User: The target is a DUF342 domain-containing protein from Nitrospinota.

Target sequence: MSGLKSAWEISLEKSDKMVPGAKKRKKLTRKQKETIAEIRKECQAAIADKDVTLQHKLAHLEDRIPPEQLEIESEKLRQEFAEEKERLEKEMESRIEAVRESSQ

Starting nanobody, numbered sequentially along the chain: EVQLQASGGGLVQPGGSLRLSCAASGIDLDGSPMSWYRQAPGKQREVVATIFPSGQTLYQDSVEGRFTISRDMAKNTVYLQMNSLKPEDTAVYFCNARFFGFFGKSYWGQGTQVTVSS

This is the structural model for those sequences.
């Protein structure tokens, strides 16, 4: 484990500093912050994998089908990626909310 | 911050071999897909090979069987072994790291020229 802070850990720290003493709210524990960062990292990695897979699929199409069909088929692949990305993001947000609610 | 340094290009005759290297700093190789792209004169940049965090690989059809992407985790370096080179492989080769961190960045190295000519 590299020990580098994730982008989400940095964002959470900045949020805490930007509203010092403004209002009382339940703070996430260090373990909860780490779990949320890991969940975000997993989602980002899954999206990156699918994005690169999409790039390979698009390159394959360019070699094999006529230009007028290429745009139609490429748009189908891009839409499939967009739908999967949205699904992964919704799953991520659900998992994060579950972690926040366990902070009793 | 993140830096990708590509090297190993050169002039080679058809049938020859080259090994490209991409030394990475500021990024963990097992956290994101790493890819090689190439751009031939007058053409769009295209993906050539990818190694995923799992170790799985994908290749463009025209290079499969001739090129091998690999990584050395101790050196934080990704390689592209290019065998049986053809004039069609002539291009500037770029390494790329796809990382969707806080700002959703994709990181590119400087290109290295590969020329395959008799």

All structures and effects discussed here are model predictions, plausible but untested.

What happens to the nanobody with Pro33 to Leu, Tyr59 to His and Phe102 to Val?

Reply: Predicted affinity falls sharply. In the starting design, our reference, Pro33 in CDR1 rests against the target's Ala48, Asp49 and Val52, while Tyr59 and Phe102 contribute little contact. The mutant has no reliable pose, perhaps because leucine is too large for the proline's place.

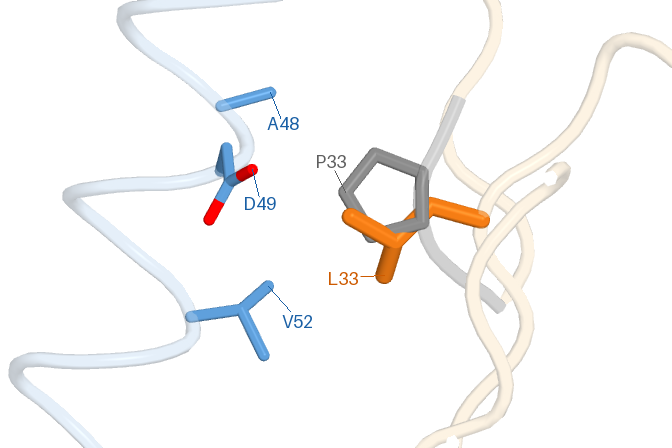
Pro33 to Leu near the target's Ala48, Asp49 and Val52, with the old side chain gray, the new one orange and target residues blue. Dashes in these pictures mark polar contacts in a single prediction; the discussion ignores those that don't recur across predictions.

User: What about Ser35 to Arg, Thr50 to Tyr and Phe100 to Leu?

Reply: Predicted affinity is much lower, and the binding position is uncertain. Thr50 in CDR2 normally meets the target's Val52 and hydrogen-bonds to its His56, and Phe100 in CDR3 covers its Gln44, Ile47 and Ala48. Ser35 also grazes Val52, so two bulky replacements may crowd that spot.

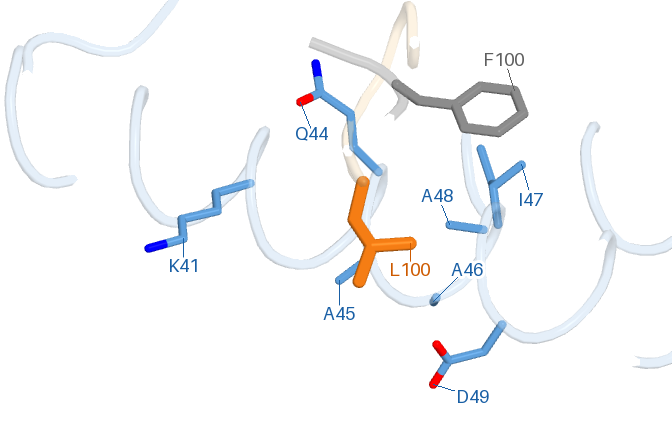
Phe100 to Leu, overlaid on the reference pose, near the target's Gln44, Ile47 and Ala48.

User: And Ser35 to Phe, Leu58 to Phe, Arg98 to Gln and Phe100 to Tyr?

Reply: Predicted affinity falls a long way, with no clear docking. Arg98 in CDR3 forms a salt bridge with the target's Asp51, which neutral glutamine cannot reproduce. Added bulk at 35, 58 or 100 could also contribute.

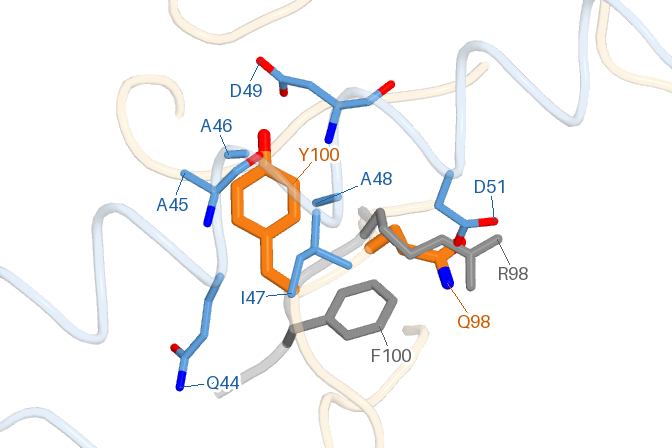
Phe100 to Tyr and Arg98 to Gln, overlaid on the reference pose, near the target's Ile47, Ala48 and Asp51.

User: How does the mutant with Phe52 to His, Leu58 to Ile, Gly101 to Ser and Phe102 to Ile fare?

Reply: Its predicted affinity is far lower, and it cannot be placed reliably. In the reference CDR2, Phe52 lies against the target's Asp49 and Val52, and Leu58 against its His56. A smaller, more polar histidine may cover the valine less well.

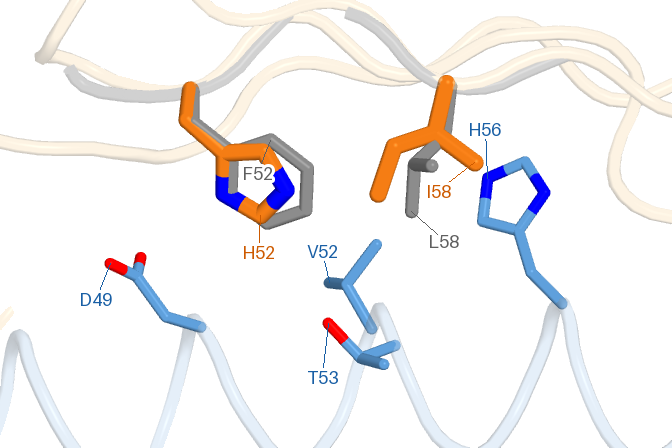
Phe52 to His and Leu58 to Ile, overlaid on the reference pose, near the target's Asp49, Val52 and His56.

User: What of Phe52 to Leu, Leu58 to Trp, Arg98 to Ile and Phe102 to Ile?

Reply: Predicted affinity falls steeply, leaving the pose unresolved. Leucine keeps position 52 hydrophobic but lacks the flat ring, and isoleucine at 98 has no charge to offer the target's Asp51. Either loss might matter.

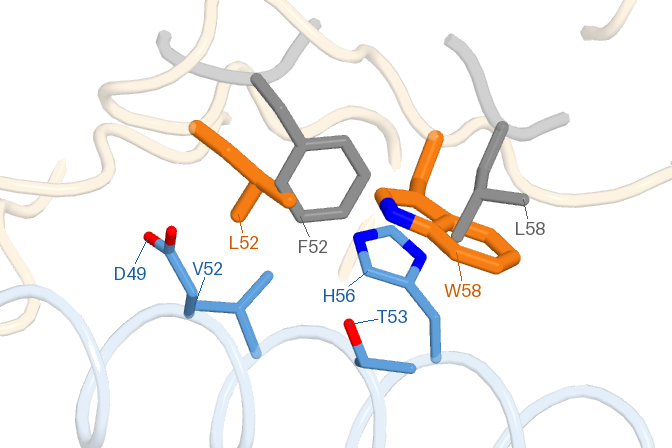
Phe52 to Leu and Leu58 to Trp near the target's Asp49, Val52, Thr53 and His56.

User: Suppose we take Gly31 to Leu, Leu58 to Pro, Arg98 to His and Phe102 to Asp?

Reply: Predicted affinity is lower, without a dependable pose. Histidine is shorter than arginine and mostly uncharged, so it is probably a poor partner for the target's Asp51. Proline at 58 may also distort the backbone facing the target's His56.

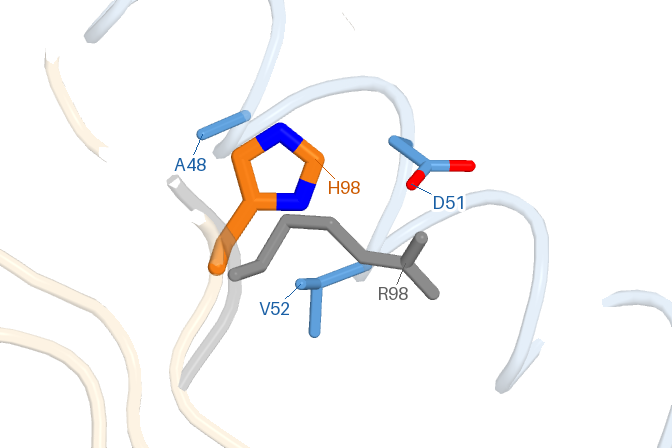
Arg98 to His near the target's Ala48, Asp51 and Val52.

User: What do Leu58 to Phe, Gly101 to Ile and Phe102 to Ala do?

Reply: They leave predicted affinity much lower and the docking uncertain. Only Leu58 has a substantial contact to lose, with the target's His56, as Gly101 merely brushes its Ala7 and Gln44. These contacts do not readily explain so large a fall.

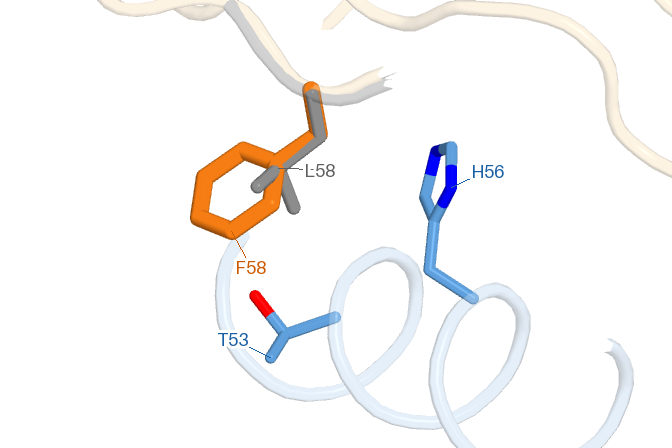
Leu58 to Phe, overlaid on the reference pose, near the target's Thr53 and His56.

User: And Tyr59 to Phe, Phe100 to Met and Phe102 to Thr?

Reply: Predicted affinity is essentially unchanged, so the reference stays. The pose shifts, and Met100 meets the target's Lys41, Gln44 and Ala45, leaving the Ile47 and Ala48 that phenylalanine covers. Arg98 gains packing against the target's Asp51, while Pro33 loses its contact with Asp49. These exchanges may roughly cancel.

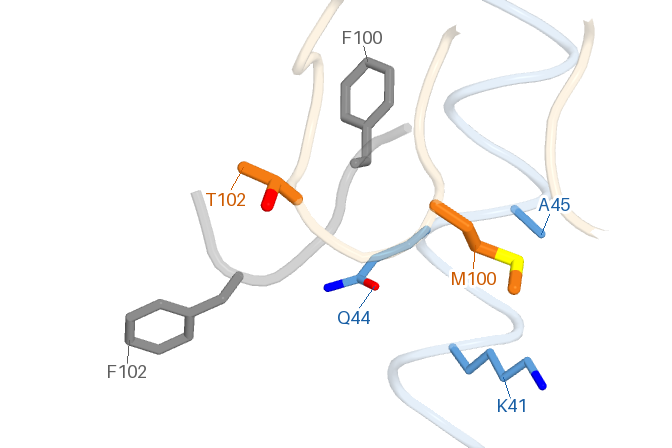
Phe100 to Met and Phe102 to Thr, with the reference overlaid on the new pose, and the target's Lys41, Gln44 and Ala45.

User: What about Leu58 to Thr, Arg98 to Phe and Gly101 to Tyr?

Reply: There is a large fall in predicted affinity, and no convincing pose. Phenylalanine might mimic Arg98's packing against the target's Ala48 and Val52, but not its salt bridge. Threonine also offers less surface to the target's His56.

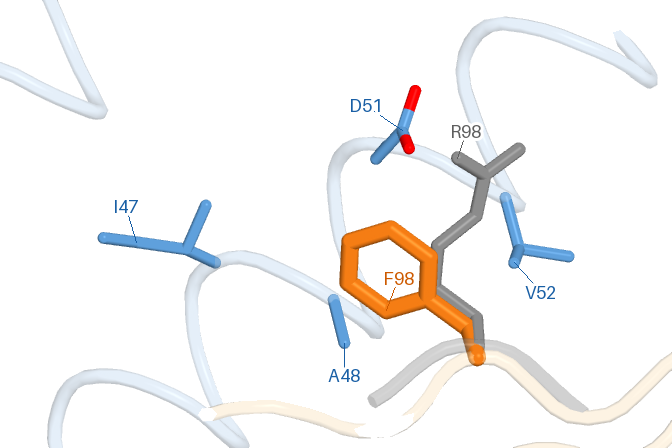
Arg98 to Phe, overlaid on the reference pose, near the target's Ala48, Asp51 and Val52.

User: How about Gln56 to Arg, Tyr59 to Lys and Gly101 to Gln?

Reply: Predicted affinity rises, and this mutant becomes the reference, keeping all three mutations. Gln56 in CDR2 has no stable contact, whereas the long, positive Arg56 forms a salt bridge with the target's Asp49. Lys59 and Gln101 only graze the target. Nearby, the nanobody's Gln60 gains hydrogen bonds to the side chain and backbone of the target's His56, although Pro33 loses touch with Asp49. The new polar links plausibly explain the gain, but no mutation is isolated.

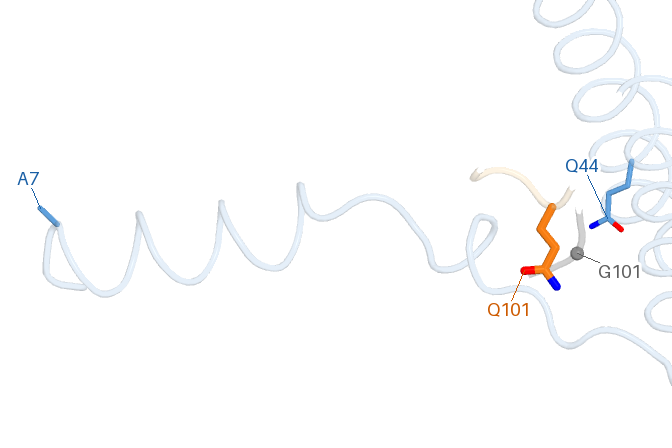
Gly101 to Gln near the target's Ala7 and Gln44.

User: From there, what do Pro33 to Ile, Ser35 to Leu, Thr50 to Val and Phe52 to Tyr give?

Reply: Far lower predicted affinity, with no trustworthy placement. All four positions border the target's Val52, so larger side chains may not fit. Valine resembles Thr50 in shape but has no hydroxyl to hydrogen-bond with the target's His56.

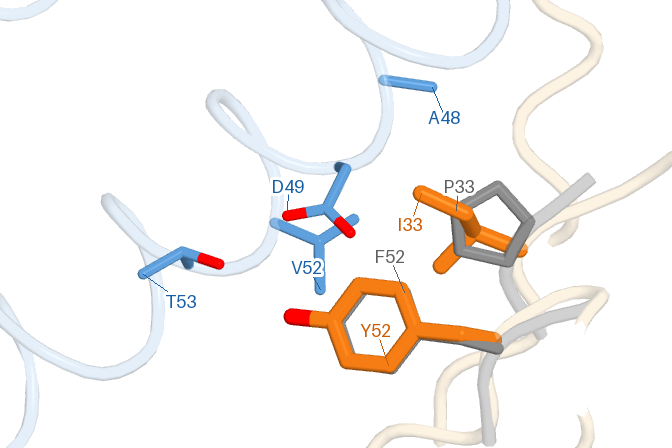
Phe52 to Tyr and Pro33 to Ile, overlaid on the reference pose, near the target's Ala48, Asp49 and Val52.

User: And Leu29 to Val, Leu58 to Met and Phe100 to Trp?

Reply: Predicted affinity is higher, so all three carry into a new reference. By now Phe100 contacts the target's Ile47, Ala48 and Lys85; the broader tryptophan keeps these and adds Asp51 and Phe81. Flexible Met58 retains the target's His56 and also reaches Thr53. Position 29 in CDR1 has no lasting contact either way. The wider packing probably outweighs the loss of Gln60's hydrogen bond to the target's backbone.

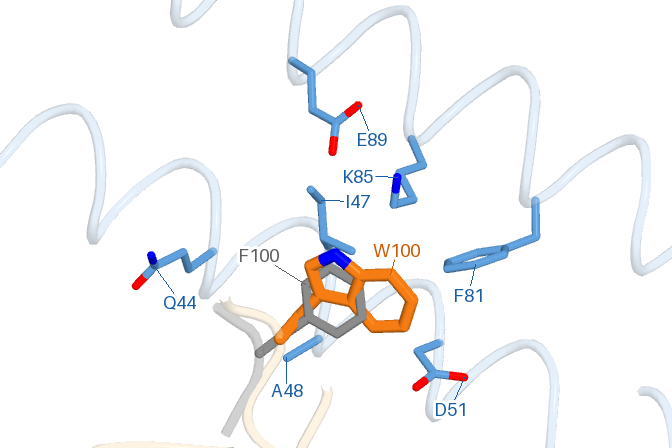
Phe100 to Trp among the target's Ile47, Ala48, Asp51, Phe81 and Lys85.

User: What follows from Thr50 to Ala, Phe52 to Ile and Arg98 to Leu?

Reply: Predicted affinity falls heavily, and the pose is undetermined. The mutations remove the groups that hydrogen-bond to the target's His56 and pair with its Asp51, along with the ring over its Val52. Hydrophobic side chains alone seem insufficient here.

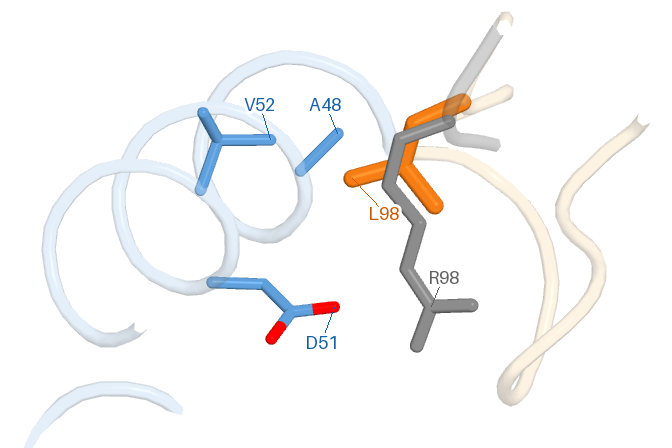
Arg98 to Leu, overlaid on the reference pose, near the target's Ala48, Asp51 and Val52.

User: What about Pro33 to Leu, Thr50 to Gly and Phe52 to Tyr?

Reply: This mutant's predicted affinity is much lower, its docking unclear. Glycine leaves no side chain for Thr50's contacts with the target's Val52 and His56. Tyrosine keeps the ring at 52, but its own effect is hidden among the other changes.

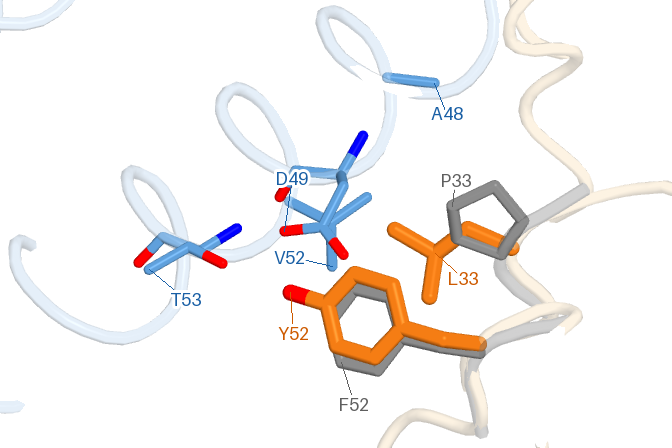
Phe52 to Tyr and Pro33 to Leu, overlaid on the reference pose, near the target's Ala48, Asp49 and Val52.

User: And Pro33 to Gly, Arg56 to Met and Arg98 to Phe?

Reply: Predicted affinity falls greatly, and no definite pose emerges. Neither replacement for arginine can form a salt bridge, leaving the target's Asp49 and Asp51 without those partners. Glycine may also loosen CDR1.

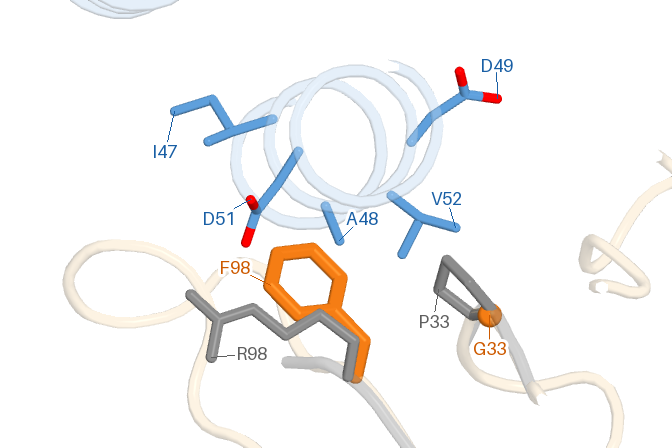
Arg98 to Phe and Pro33 to Gly, overlaid on the reference pose, near the target's Ala48, Asp51 and Val52.

User: How do Pro33 to Ala, Ser35 to Asp and Phe102 to His turn out?

Reply: Predicted affinity is far lower, with the placement in doubt. Asp35 would put a charge beside the target's hydrophobic Val52. Smaller residues at 33 now accompany falls just as larger ones do, suggesting that proline's shape or rigidity matters more than size alone.

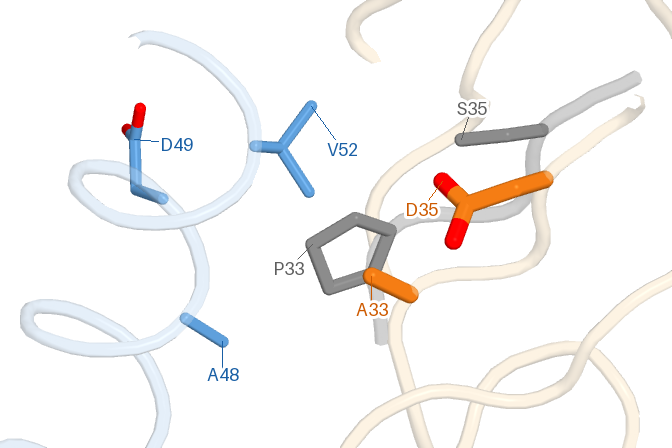
Pro33 to Ala and Ser35 to Asp near the target's Ala48, Asp49 and Val52.

User: What of Thr50 to Val, Phe52 to Leu, Arg56 to Glu and Phe102 to Tyr?

Reply: Predicted affinity falls markedly, and the model cannot settle on a pose. Glu56 reverses the charge facing the target's Asp49, likely turning attraction into repulsion. The hydroxyl at 50 and the ring at 52 disappear too.

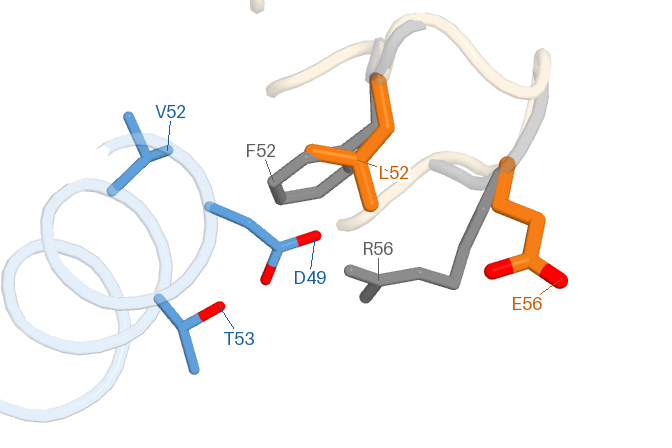
Phe52 to Leu and Arg56 to Glu, overlaid on the reference pose, near the target's Asp49, Val52 and Thr53.

User: And Pro33 to Phe, Ser35 to Ala, Phe52 to Ser and Arg56 to Leu?

Reply: Predicted affinity is very much lower, with no secure docking. Serine is too small to cover the target's Val52 as Phe52 does, and a ring at 33 evidently does not compensate. Leu56 also gives up the charge that pairs with the target's Asp49.

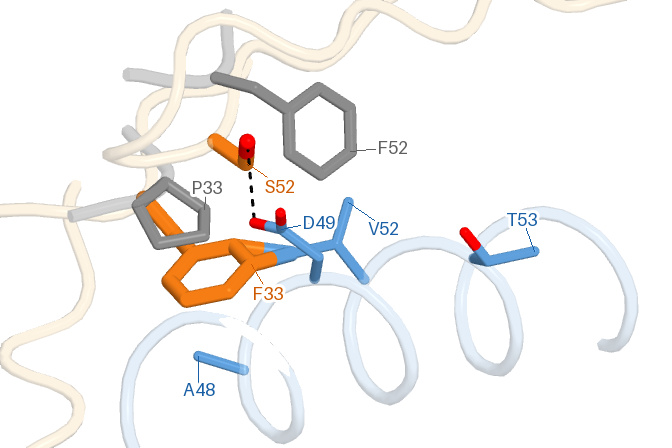
Pro33 to Phe and Phe52 to Ser near the target's Ala48, Asp49 and Val52.

User: What happens with Ser32 to Pro, Gly104 to Leu, Lys105 to Leu and Ser106 to Asn?

Reply: Predicted affinity rises, making this the reference. None of the four original residues holds a steady contact, and among their replacements only Leu104 in CDR3 grazes the target, at Asp51. However, Trp100 gains a hydrogen bond to that aspartate, and Gln60 regains its bond to the backbone of the target's His56. The mutations may act indirectly, by shaping CDR1 and CDR3.

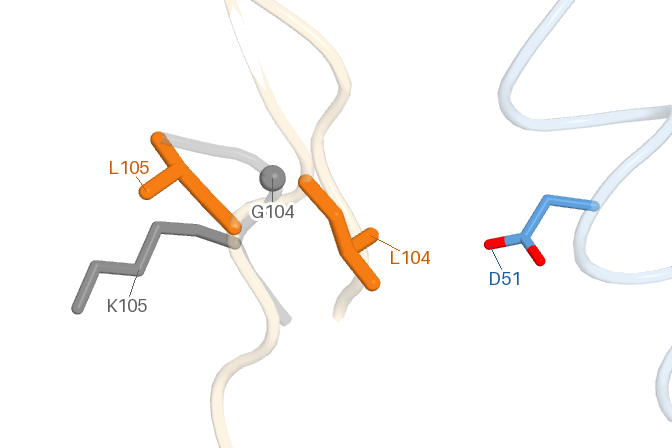
Gly104 to Leu and Lys105 to Leu, shown with the target's Asp51.

User: Which design is best overall?

Reply: The current reference, which combines the three accepted sets of mutations. Its predicted affinity is far higher than the starting design's, and its interface is modelled with confidence.

Final sequence: EVQLQASGGGLVQPGGSLRLSCAASGIDVDGPPMSWYRQAPGKQREVVATIFPSGRTMKQDSVEGRFTISRDMAKNTVYLQMNSLKPEDTAVYFCNARFWQFFLLNYWGQGTQVTVSS

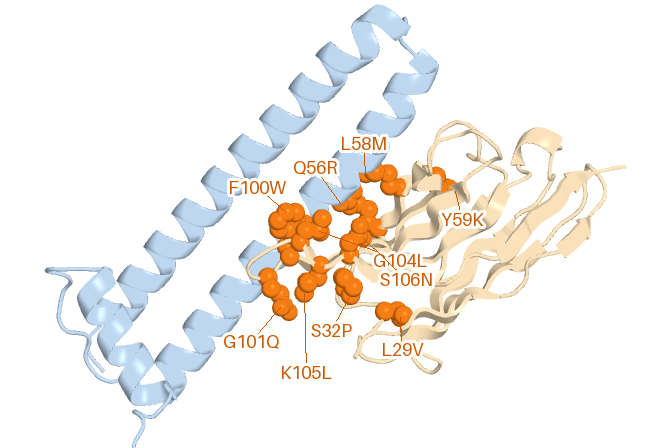
The final complex, with the target pale blue, the nanobody pale orange and side chains that differ from the start as orange spheres.

User: What does this target want from a binder?

Reply: The predictions favor a close fit around the target's helical Val52, supplied by the nanobody's compact Pro33, small hydroxyl-bearing Thr50 and aromatic Phe52. They favor positive partners for the target's acids: Arg56 for Asp49 and Arg98 for Asp51. A broad ring, Trp100, covers the target's Ile47, Ala48, Phe81 and Lys85 and hydrogen-bonds to Asp51, while Gln101 rests against its Gln44.

Further along, the target's His56 takes hydrogen bonds from Thr50 and Gln60 and packing from Met58 and framework Val47. The nanobody's Asp61 pairs with the target's Arg64.

The predictions argue against removing either arginine's charge or replacing Pro33, Ser35, Thr50 or Phe52. Every mutant that does so has lower predicted affinity, though each carries several mutations, so the individual costs remain uncertain.